Fitting a nanobody to an RNA polymerase alpha C-terminal domain

A binder at this site has to cover exposed aromatic rings while accommodating the glutamates and arginines around them. Burying rings is generally favorable, but burying a charge without a partner is costly. The target is an RNA polymerase subunit alpha C-terminal domain-containing protein from Paraburkholderia, possibly just one domain of it.

Target sequence: MNGRVVEFERLESLGLPLRVENCLRSDGLWFIYELCERTEAELRTLRGMGDTSIRSIREALARRGLSLAQ

Starting nanobody: QVQLQESGGGLVQAGGSLRLSCAASGRTSSIWHIGWFRQAPGKEREFVATIVWSDGKTYYTDSVKGRFTISRDNAKNTVYLQMNSLKPDDTAVYYCAAWLKRTEYQRPGRRNRYWGQGTQVTVSS

A model of the two together, with the target as the first chain:
């Protein structure tokens, strides 16, 4: 994991497209640390989570020095 | 499993105070942090406050900072939300939620949290 995860910073602070944010929240993610614990493969199992959505997630995390789990 | 029971909701006038309680039972040694969320009519459920079980660190959403205090009583496995200077906008069903330690849900798709049933808080103007 690159960079330092702020322990309880909320998911909405990433500035994701609303549809992507809602998809993640519907899967029960509330905090950025929870997203960083997911792999791309795990996220792709969610309805509507395709290439465009994954790219937006990775870009938002990267702006914070963070990444998805390996 | 973890079970959560909220109590302490009610009707209060603006400017008043309430204290919510969340009693945890079951495998409480599994808990990493436990906190409060709320859902107003017609709105999405939103984060309010959380407390880390082991060291007591607290985190709050901006709209409640300085007015709400989350605390814990380890002997009773109970978390409290002291709500002061209440406003009509604080009206909501308040839910307690517990997040488990990572070691408790390492497999994909495993449940990492448990919710209580909710307690209604109504702040009249």
């Amino acid at each position: 994991m690159n960079g330092r995860v702020v322990e309880f910073e909320r998911l909405e602070s990433l500035g994701l497209p609303l549809r992507v944010e809602n998809c993640l929240r519907s899967d029960g993610l509330w905090f950025i640390y929870e997203l960083c614990e997911r792999t791309e493969a795990e996220l792709r199992t969610l309805r509507g989570m395709g290439d465009t959505s994954i790219r937006s997630i990775r870009e938002a995390l990267a702006r914070r020095g963070l990444s998805l789990a390996q | 499993q973890v079970q959560l029971q909220e109590s302490g909701g009610g009707l209060v006038q603006a400017g008043g105070s309430l204290r919510l309680s969340c009693a945890a039972s079951g495998r409480t040694s599994s808990i990493w942090h436990i906190g409060w969320f709320r859902q107003a009519p017609g709105k999405e459920r939103e984060f309010v406050a959380t407390i880390v079980w082991s060291d007591g660190k607290t985190y709050y959403t901006d709209s409640v900072k300085g007015r709400f205090t989350i605390s814990r009583d380890n002997a009773k496995n109970t978390v409290y939300l002291q709500m002061n200077s209440l406003k009509p906008d604080d009206t909501a069903v308040y839910y307690c939620a517990a997040w488990l330690k990572r070691t408790e849900y390492q497999r994909p798709g495993r449940r990492n949290r448990y919710w209580g049933q909710g307690t209604q808080v109504t702040v009249s103007s």

All structures and binding changes here come from a computational model, and none is measured. Numbering is sequential along each chain, with no antibody scheme applied.

The target presents Phe8, Trp30 and Phe31 on loops, and Tyr33, Glu34 and Glu37 in a helix. The nanobody meets them with all three CDRs and part of its framework. Each mutant is built on and compared with the baseline, the best design so far.

The first mutant changes Trp32 to Tyr in CDR1 and is predicted to be beneficial. Both rings pack against the target's Phe8 and Tyr33. With tyrosine present, the binder's His33 also packs on target Tyr33, and its Phe37 on target Phe31, so the smaller ring may let its neighbors settle closer. Tyr32 enters the baseline.

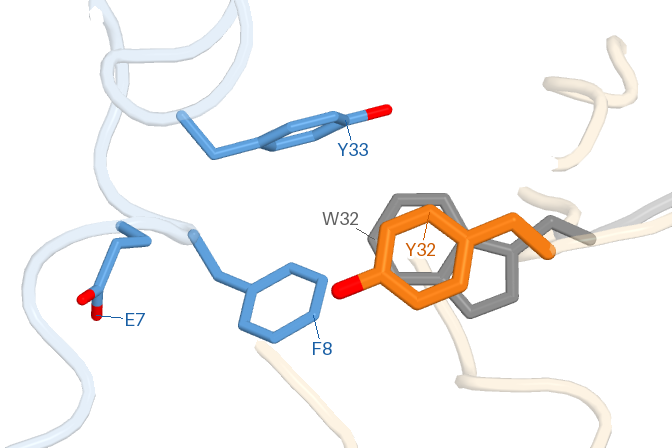
Trp32 to Tyr beside target Glu7, Phe8 and Tyr33, with the old side chain gray, the new one orange and the target's residues blue. Throughout, dashed lines are the polar contacts of just the one model drawn; the text goes by what most predictions agree on, which may be fewer bonds.

Next door, His33 to Glu is predicted to be strongly deleterious. The histidine lies against the target's Phe8, Phe31 and Tyr33 and hydrogen bonds to that tyrosine, whereas the mutant has no reliable modelled pose. A carboxylate probably pays heavily for shedding water among these rings. His33 stays.

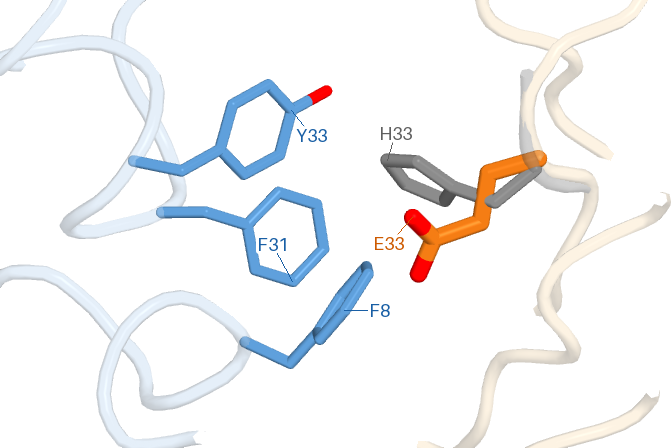
His33 to Glu near target Phe8, Phe31 and Tyr33, with the mutant laid onto the earlier design's pose.

In CDR3, the prediction for Trp99 to Phe is beneficial. Phenylalanine keeps the packing against target Trp30, Phe31 and Glu34 but gives up tryptophan's hydrogen bond to Glu34. The contacts alone do not explain the gain, though a compact ring may fit more comfortably. Phe99 is carried forward.

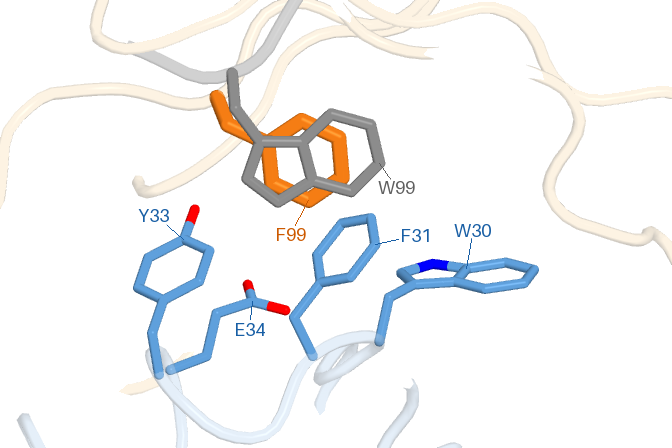
Trp99 to Phe among target Trp30, Phe31, Tyr33 and Glu34.

Combining Thr50 to Ile in CDR2 with Asn112 to Arg in CDR3 is predicted to be strongly deleterious. In the baseline, Thr50 packs on target Phe8, while Asn112 only grazes target Glu34 and Arg38. The mutant cannot be placed with confidence. Both mutations add bulk, but this pairing cannot show which is responsible, and neither is adopted.

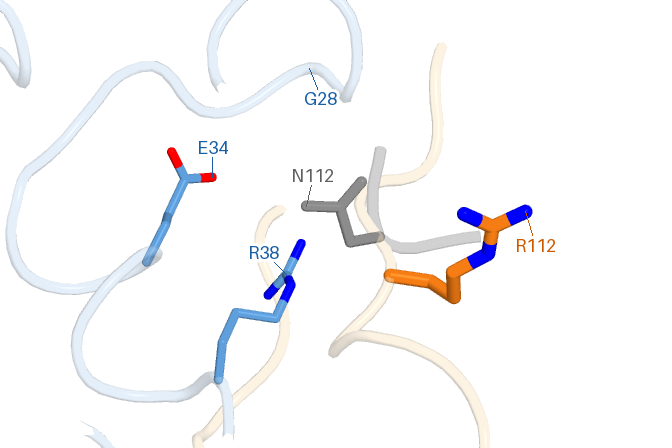
Asn112 to Arg near target Gly28, Glu34 and Arg38.

Phe99 to Leu has a deleterious predicted effect. Where the ring rests on target Trp30, Phe31 and Glu34, leucine only brushes Tyr33 and Glu34. Hydrophobicity alone seems insufficient, since the branched chain lacks the reach and flat face of a ring. The baseline keeps Phe99.

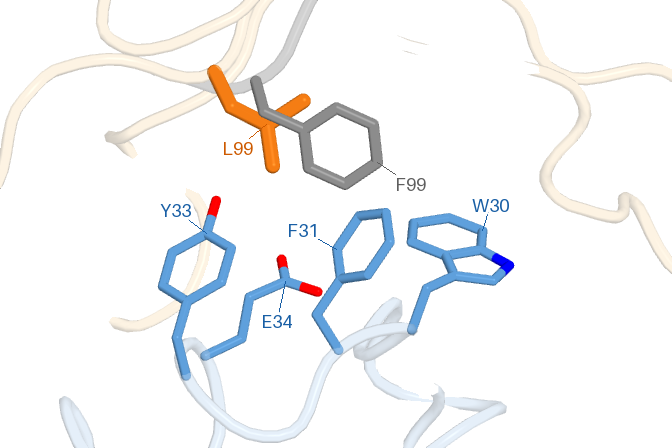
Phe99 to Leu with target Trp30, Phe31, Tyr33 and Glu34.

Back in CDR1, Tyr32 to Asp is predicted to be severely deleterious. The ring that covers target Phe8 and Tyr33 is gone, and no dependable pose emerges. A short, charged side chain is presumably a poor cover for these aromatic surfaces, so Tyr32 remains.

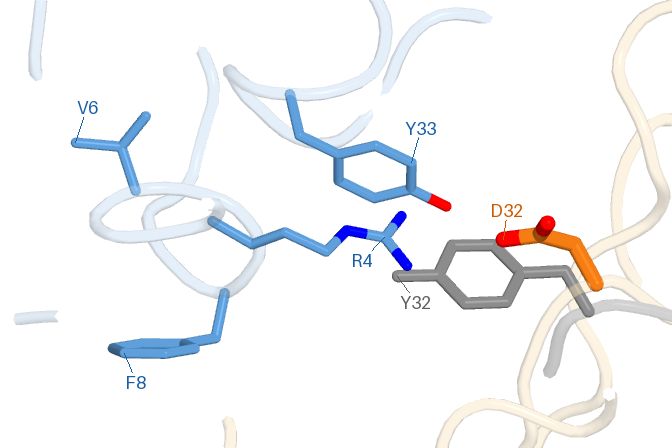
Tyr32 to Asp near target Arg4, Val6, Phe8 and Tyr33.

For Phe99 to Tyr, the predicted effect is deleterious. Tyrosine still packs on target Phe31 and Glu34 but loses Trp30. The only chemical difference is a hydroxyl, which may shift the ring as it seeks room or water. Phe99 is retained.

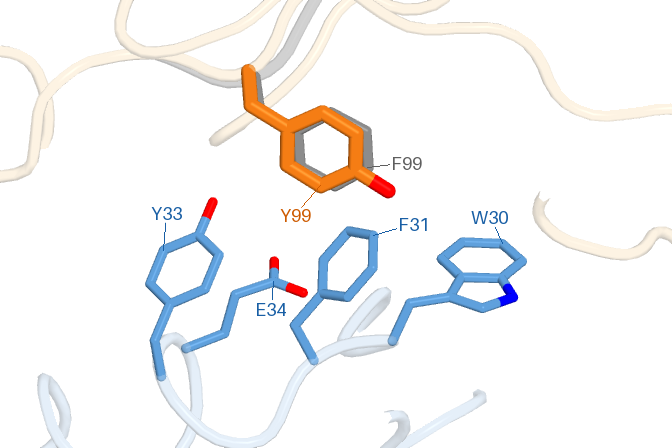
Phe99 to Tyr alongside target Trp30, Phe31, Tyr33 and Glu34.

Tyr32 to Phe is predicted to be neutral. Phenylalanine preserves the packing on target Phe8 and Tyr33 and also reaches Val6. The ring therefore appears to do the work here, with little help from the hydroxyl. The baseline is unchanged.

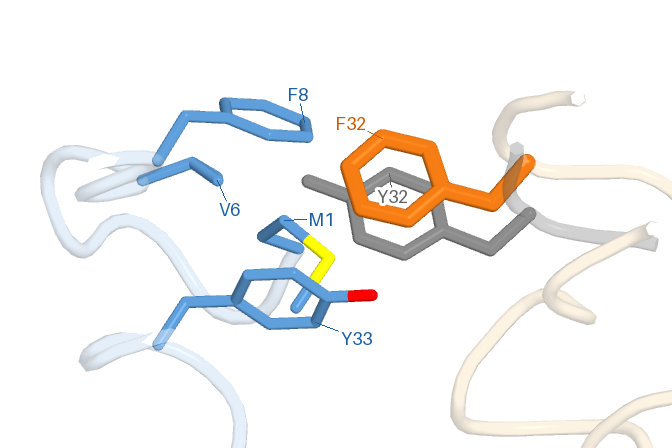
Tyr32 to Phe with target Met1, Val6, Phe8 and Tyr33.

In CDR2, Tyr59 to Gly comes out neutral in the prediction. Tyrosine packs on target Val6 and Phe8, whereas glycine scarcely reaches Phe8, and the binder's Tyr32 loses its own contact with that ring. The contacts do not explain why this costs so little, although other binder residues also cover Phe8. Tyr59 stays.

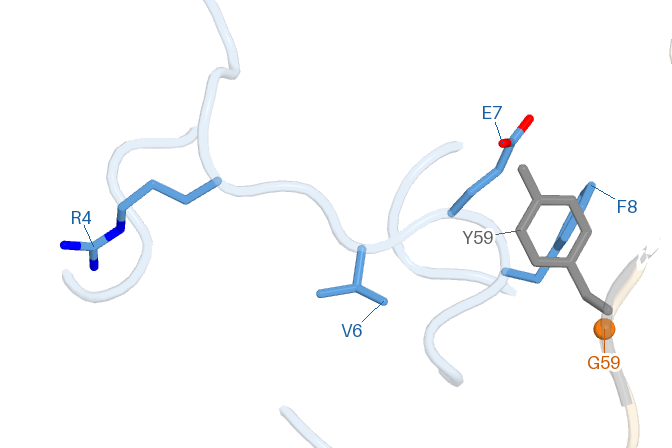
Tyr59 to Gly near target Arg4, Val6, Glu7 and Phe8.

Together, the CDR3 mutations Pro108 to Ala and Arg113 to Ser are predicted to be neutral. Proline packs on target Glu42 and arginine on target Gly28, and neither replacement holds a steady contact. The binder's Tyr32 picks up target Met1. The lost contacts may be minor, though opposing effects could cancel. The pair is set aside.

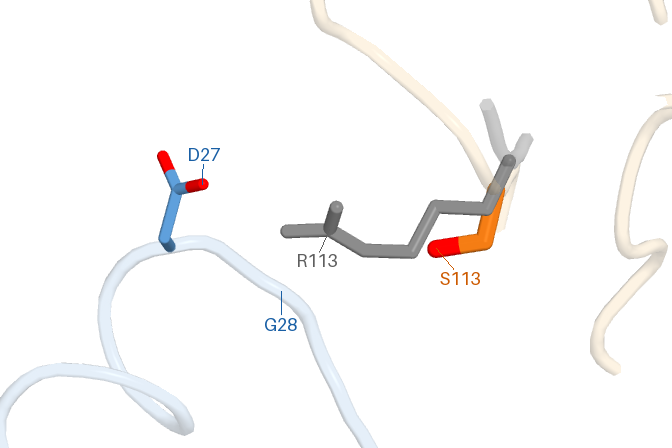
Arg113 to Ser beside target Asp27 and Gly28.

Pro108 to Asp on its own is also predicted to be neutral. The packing on target Glu42 disappears, and aspartate finds no lasting partner. It may simply face water, where a charge is easily accommodated. Pro108 remains.

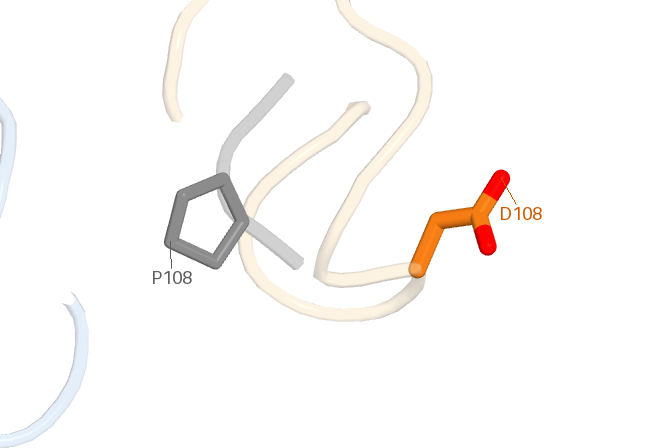
Pro108 to Asp, with the old binder laid onto the new pose and no target residue close enough to draw.

The opposite charge, Pro108 to Arg, gives a neutral prediction too. Arginine could in principle pair with target Glu42, but it loses proline's contact and forms no stable one of its own. This position seems peripheral, and the baseline stands.

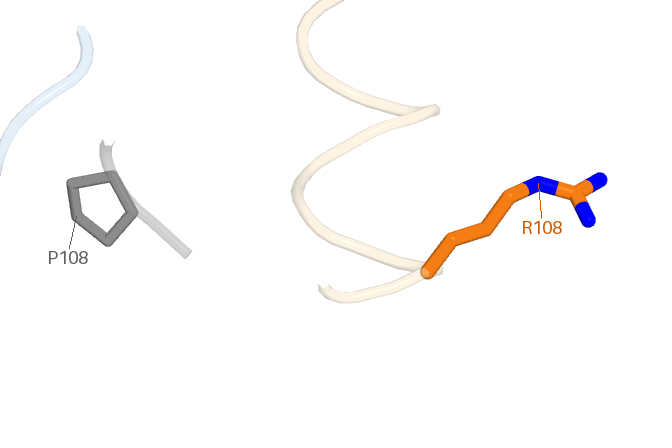
Pro108 to Arg, with the old binder laid onto the new pose and no target residue near enough to show.

Arg113 to Gln is predicted to be beneficial. In this baseline, arginine merely packs on target Gly28, while glutamine hydrogen bonds to both the Gly28 backbone and Glu34. Its amide plausibly has a suitable length to bridge them. The binder's Tyr105 also gains packing on target Glu37, and its Arg110 a hydrogen bond to the backbone of target Ser26. Gln113 joins the baseline.

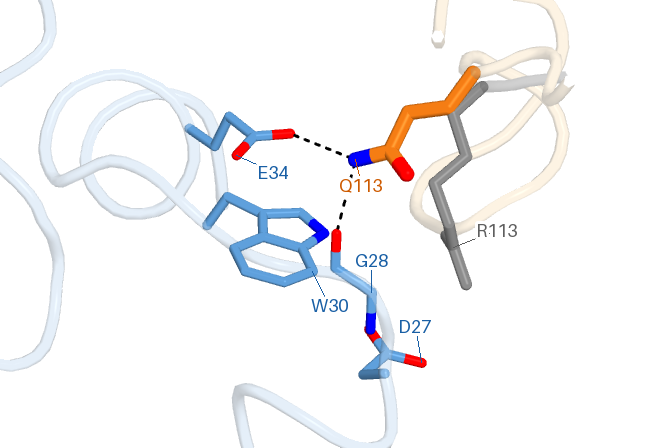
Arg113 to Gln with target Asp27, Gly28, Trp30 and Glu34.

Pairing Tyr105 to Asp with Asn112 to Arg, both in CDR3, has a beneficial predicted effect. Tyrosine's hydrogen bond and packing with target Glu37 vanish, and aspartate makes no steady contact. Asn112 has no lasting partner here, whereas arginine forms a salt bridge with target Glu42 and packs on target Arg38, despite their like charges. The binder's Pro108 loses target Glu42, and its Arg110 loses target Ser26.

The salt bridge may outweigh these losses, but neither mutation is tested alone. The result also casts suspicion on Ile50 in the earlier Arg112 mutant, although the backgrounds differ. Asp105 and Arg112 are both carried forward.

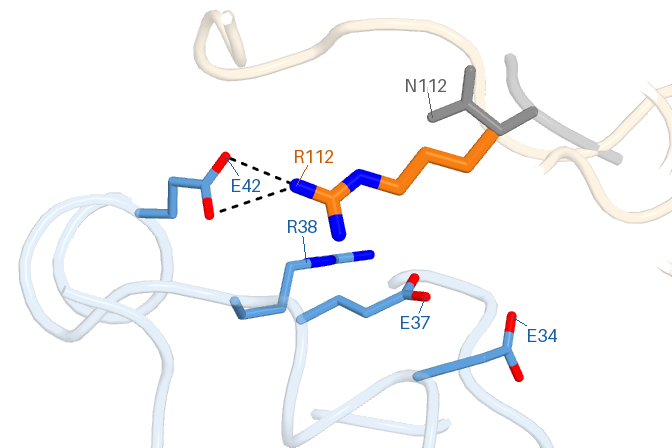
Asn112 to Arg among target Glu34, Glu37, Arg38 and Glu42.

Tyr32 to Ile is predicted to be deleterious. Isoleucine keeps target Phe8 but loses Tyr33, suggesting that it takes a ring to span both. The binder's Thr50 also slips off Phe8, and its framework Glu44 loses a salt bridge to target Arg25. Relief of the like-charge approach between binder Arg112 and target Arg38 does not appear to compensate. Tyr32 stays.

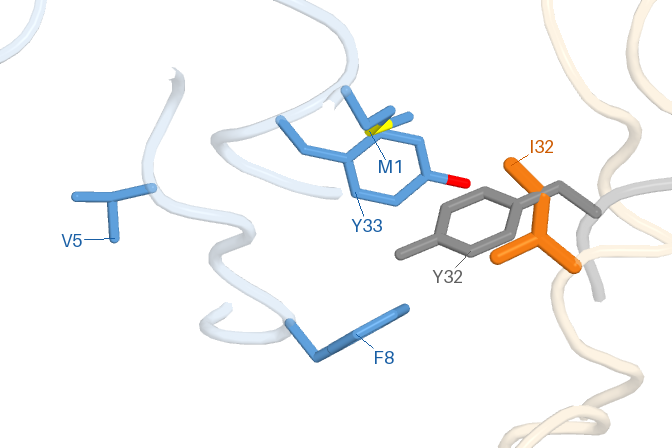
Tyr32 to Ile near target Met1, Val5, Phe8 and Tyr33.

With Tyr59 to Leu, the prediction is deleterious. Tyrosine here touches only target Phe8, while leucine adds Glu9, Arg10 and Phe31. The binder's Thr50, Thr61 and Arg112 gain contacts with target Phe31, Arg10 and Glu37, respectively. However, binder Glu44 loses its salt bridge to target Arg25, and Arg112 leaves target Arg38. Since glycine is tolerated in an earlier baseline, the trouble may be leucine shifting the pose more than the missing ring. Tyr59 is kept.

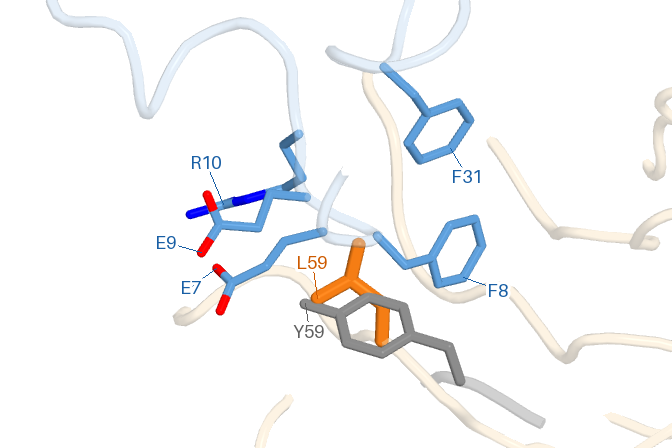
Tyr59 to Leu with target Glu7, Phe8, Glu9, Arg10 and Phe31.

The best design overall carries Tyr32, Phe99, Asp105, Arg112 and Gln113. It has a confidently modelled interface and is predicted to bind far better than the starting nanobody.

Final nanobody: QVQLQESGGGLVQAGGSLRLSCAASGRTSSIYHIGWFRQAPGKEREFVATIVWSDGKTYYTDSVKGRFTISRDNAKNTVYLQMNSLKPDDTAVYYCAAFLKRTEDQRPGRRRQYWGQGTQVTVSS

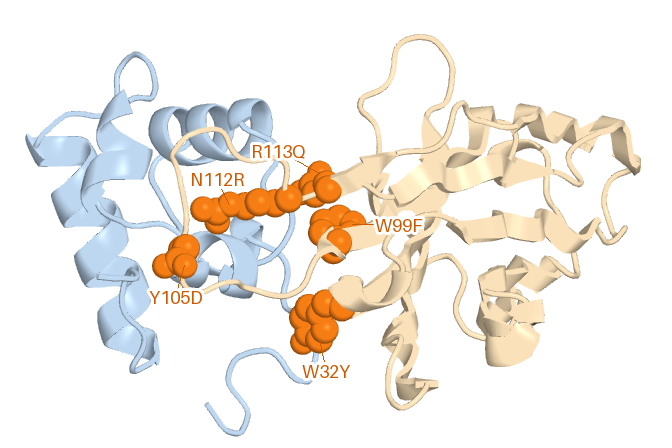
The whole final complex, with the target pale blue, the binder pale orange and side chains that differ from the start as orange spheres.

The predictions favor a binder that covers the target's Phe8, Trp30, Phe31 and Tyr33 with well-fitted rings. On the binder, that means tyrosine or phenylalanine at 32, histidine retained at 33, and phenylalanine at 99. Binder Thr50 and Val52 add packing on Phe8, while framework Phe37, Arg45, Phe47 and Trp115 surround Trp30, though none is varied alone.

Around this core, the predictions favor glutamine at binder position 113, bonding to target Gly28 and Glu34, and arginine at 112, reaching target Glu42, when accompanied by Asp105. Binder position 108 tolerates either charge. They disfavor acidic side chains at 32 or 33, the branched aliphatic replacements tried at 32, 59 and 99, a hydroxyl on the ring at 99, and Ile50 combined with Arg112.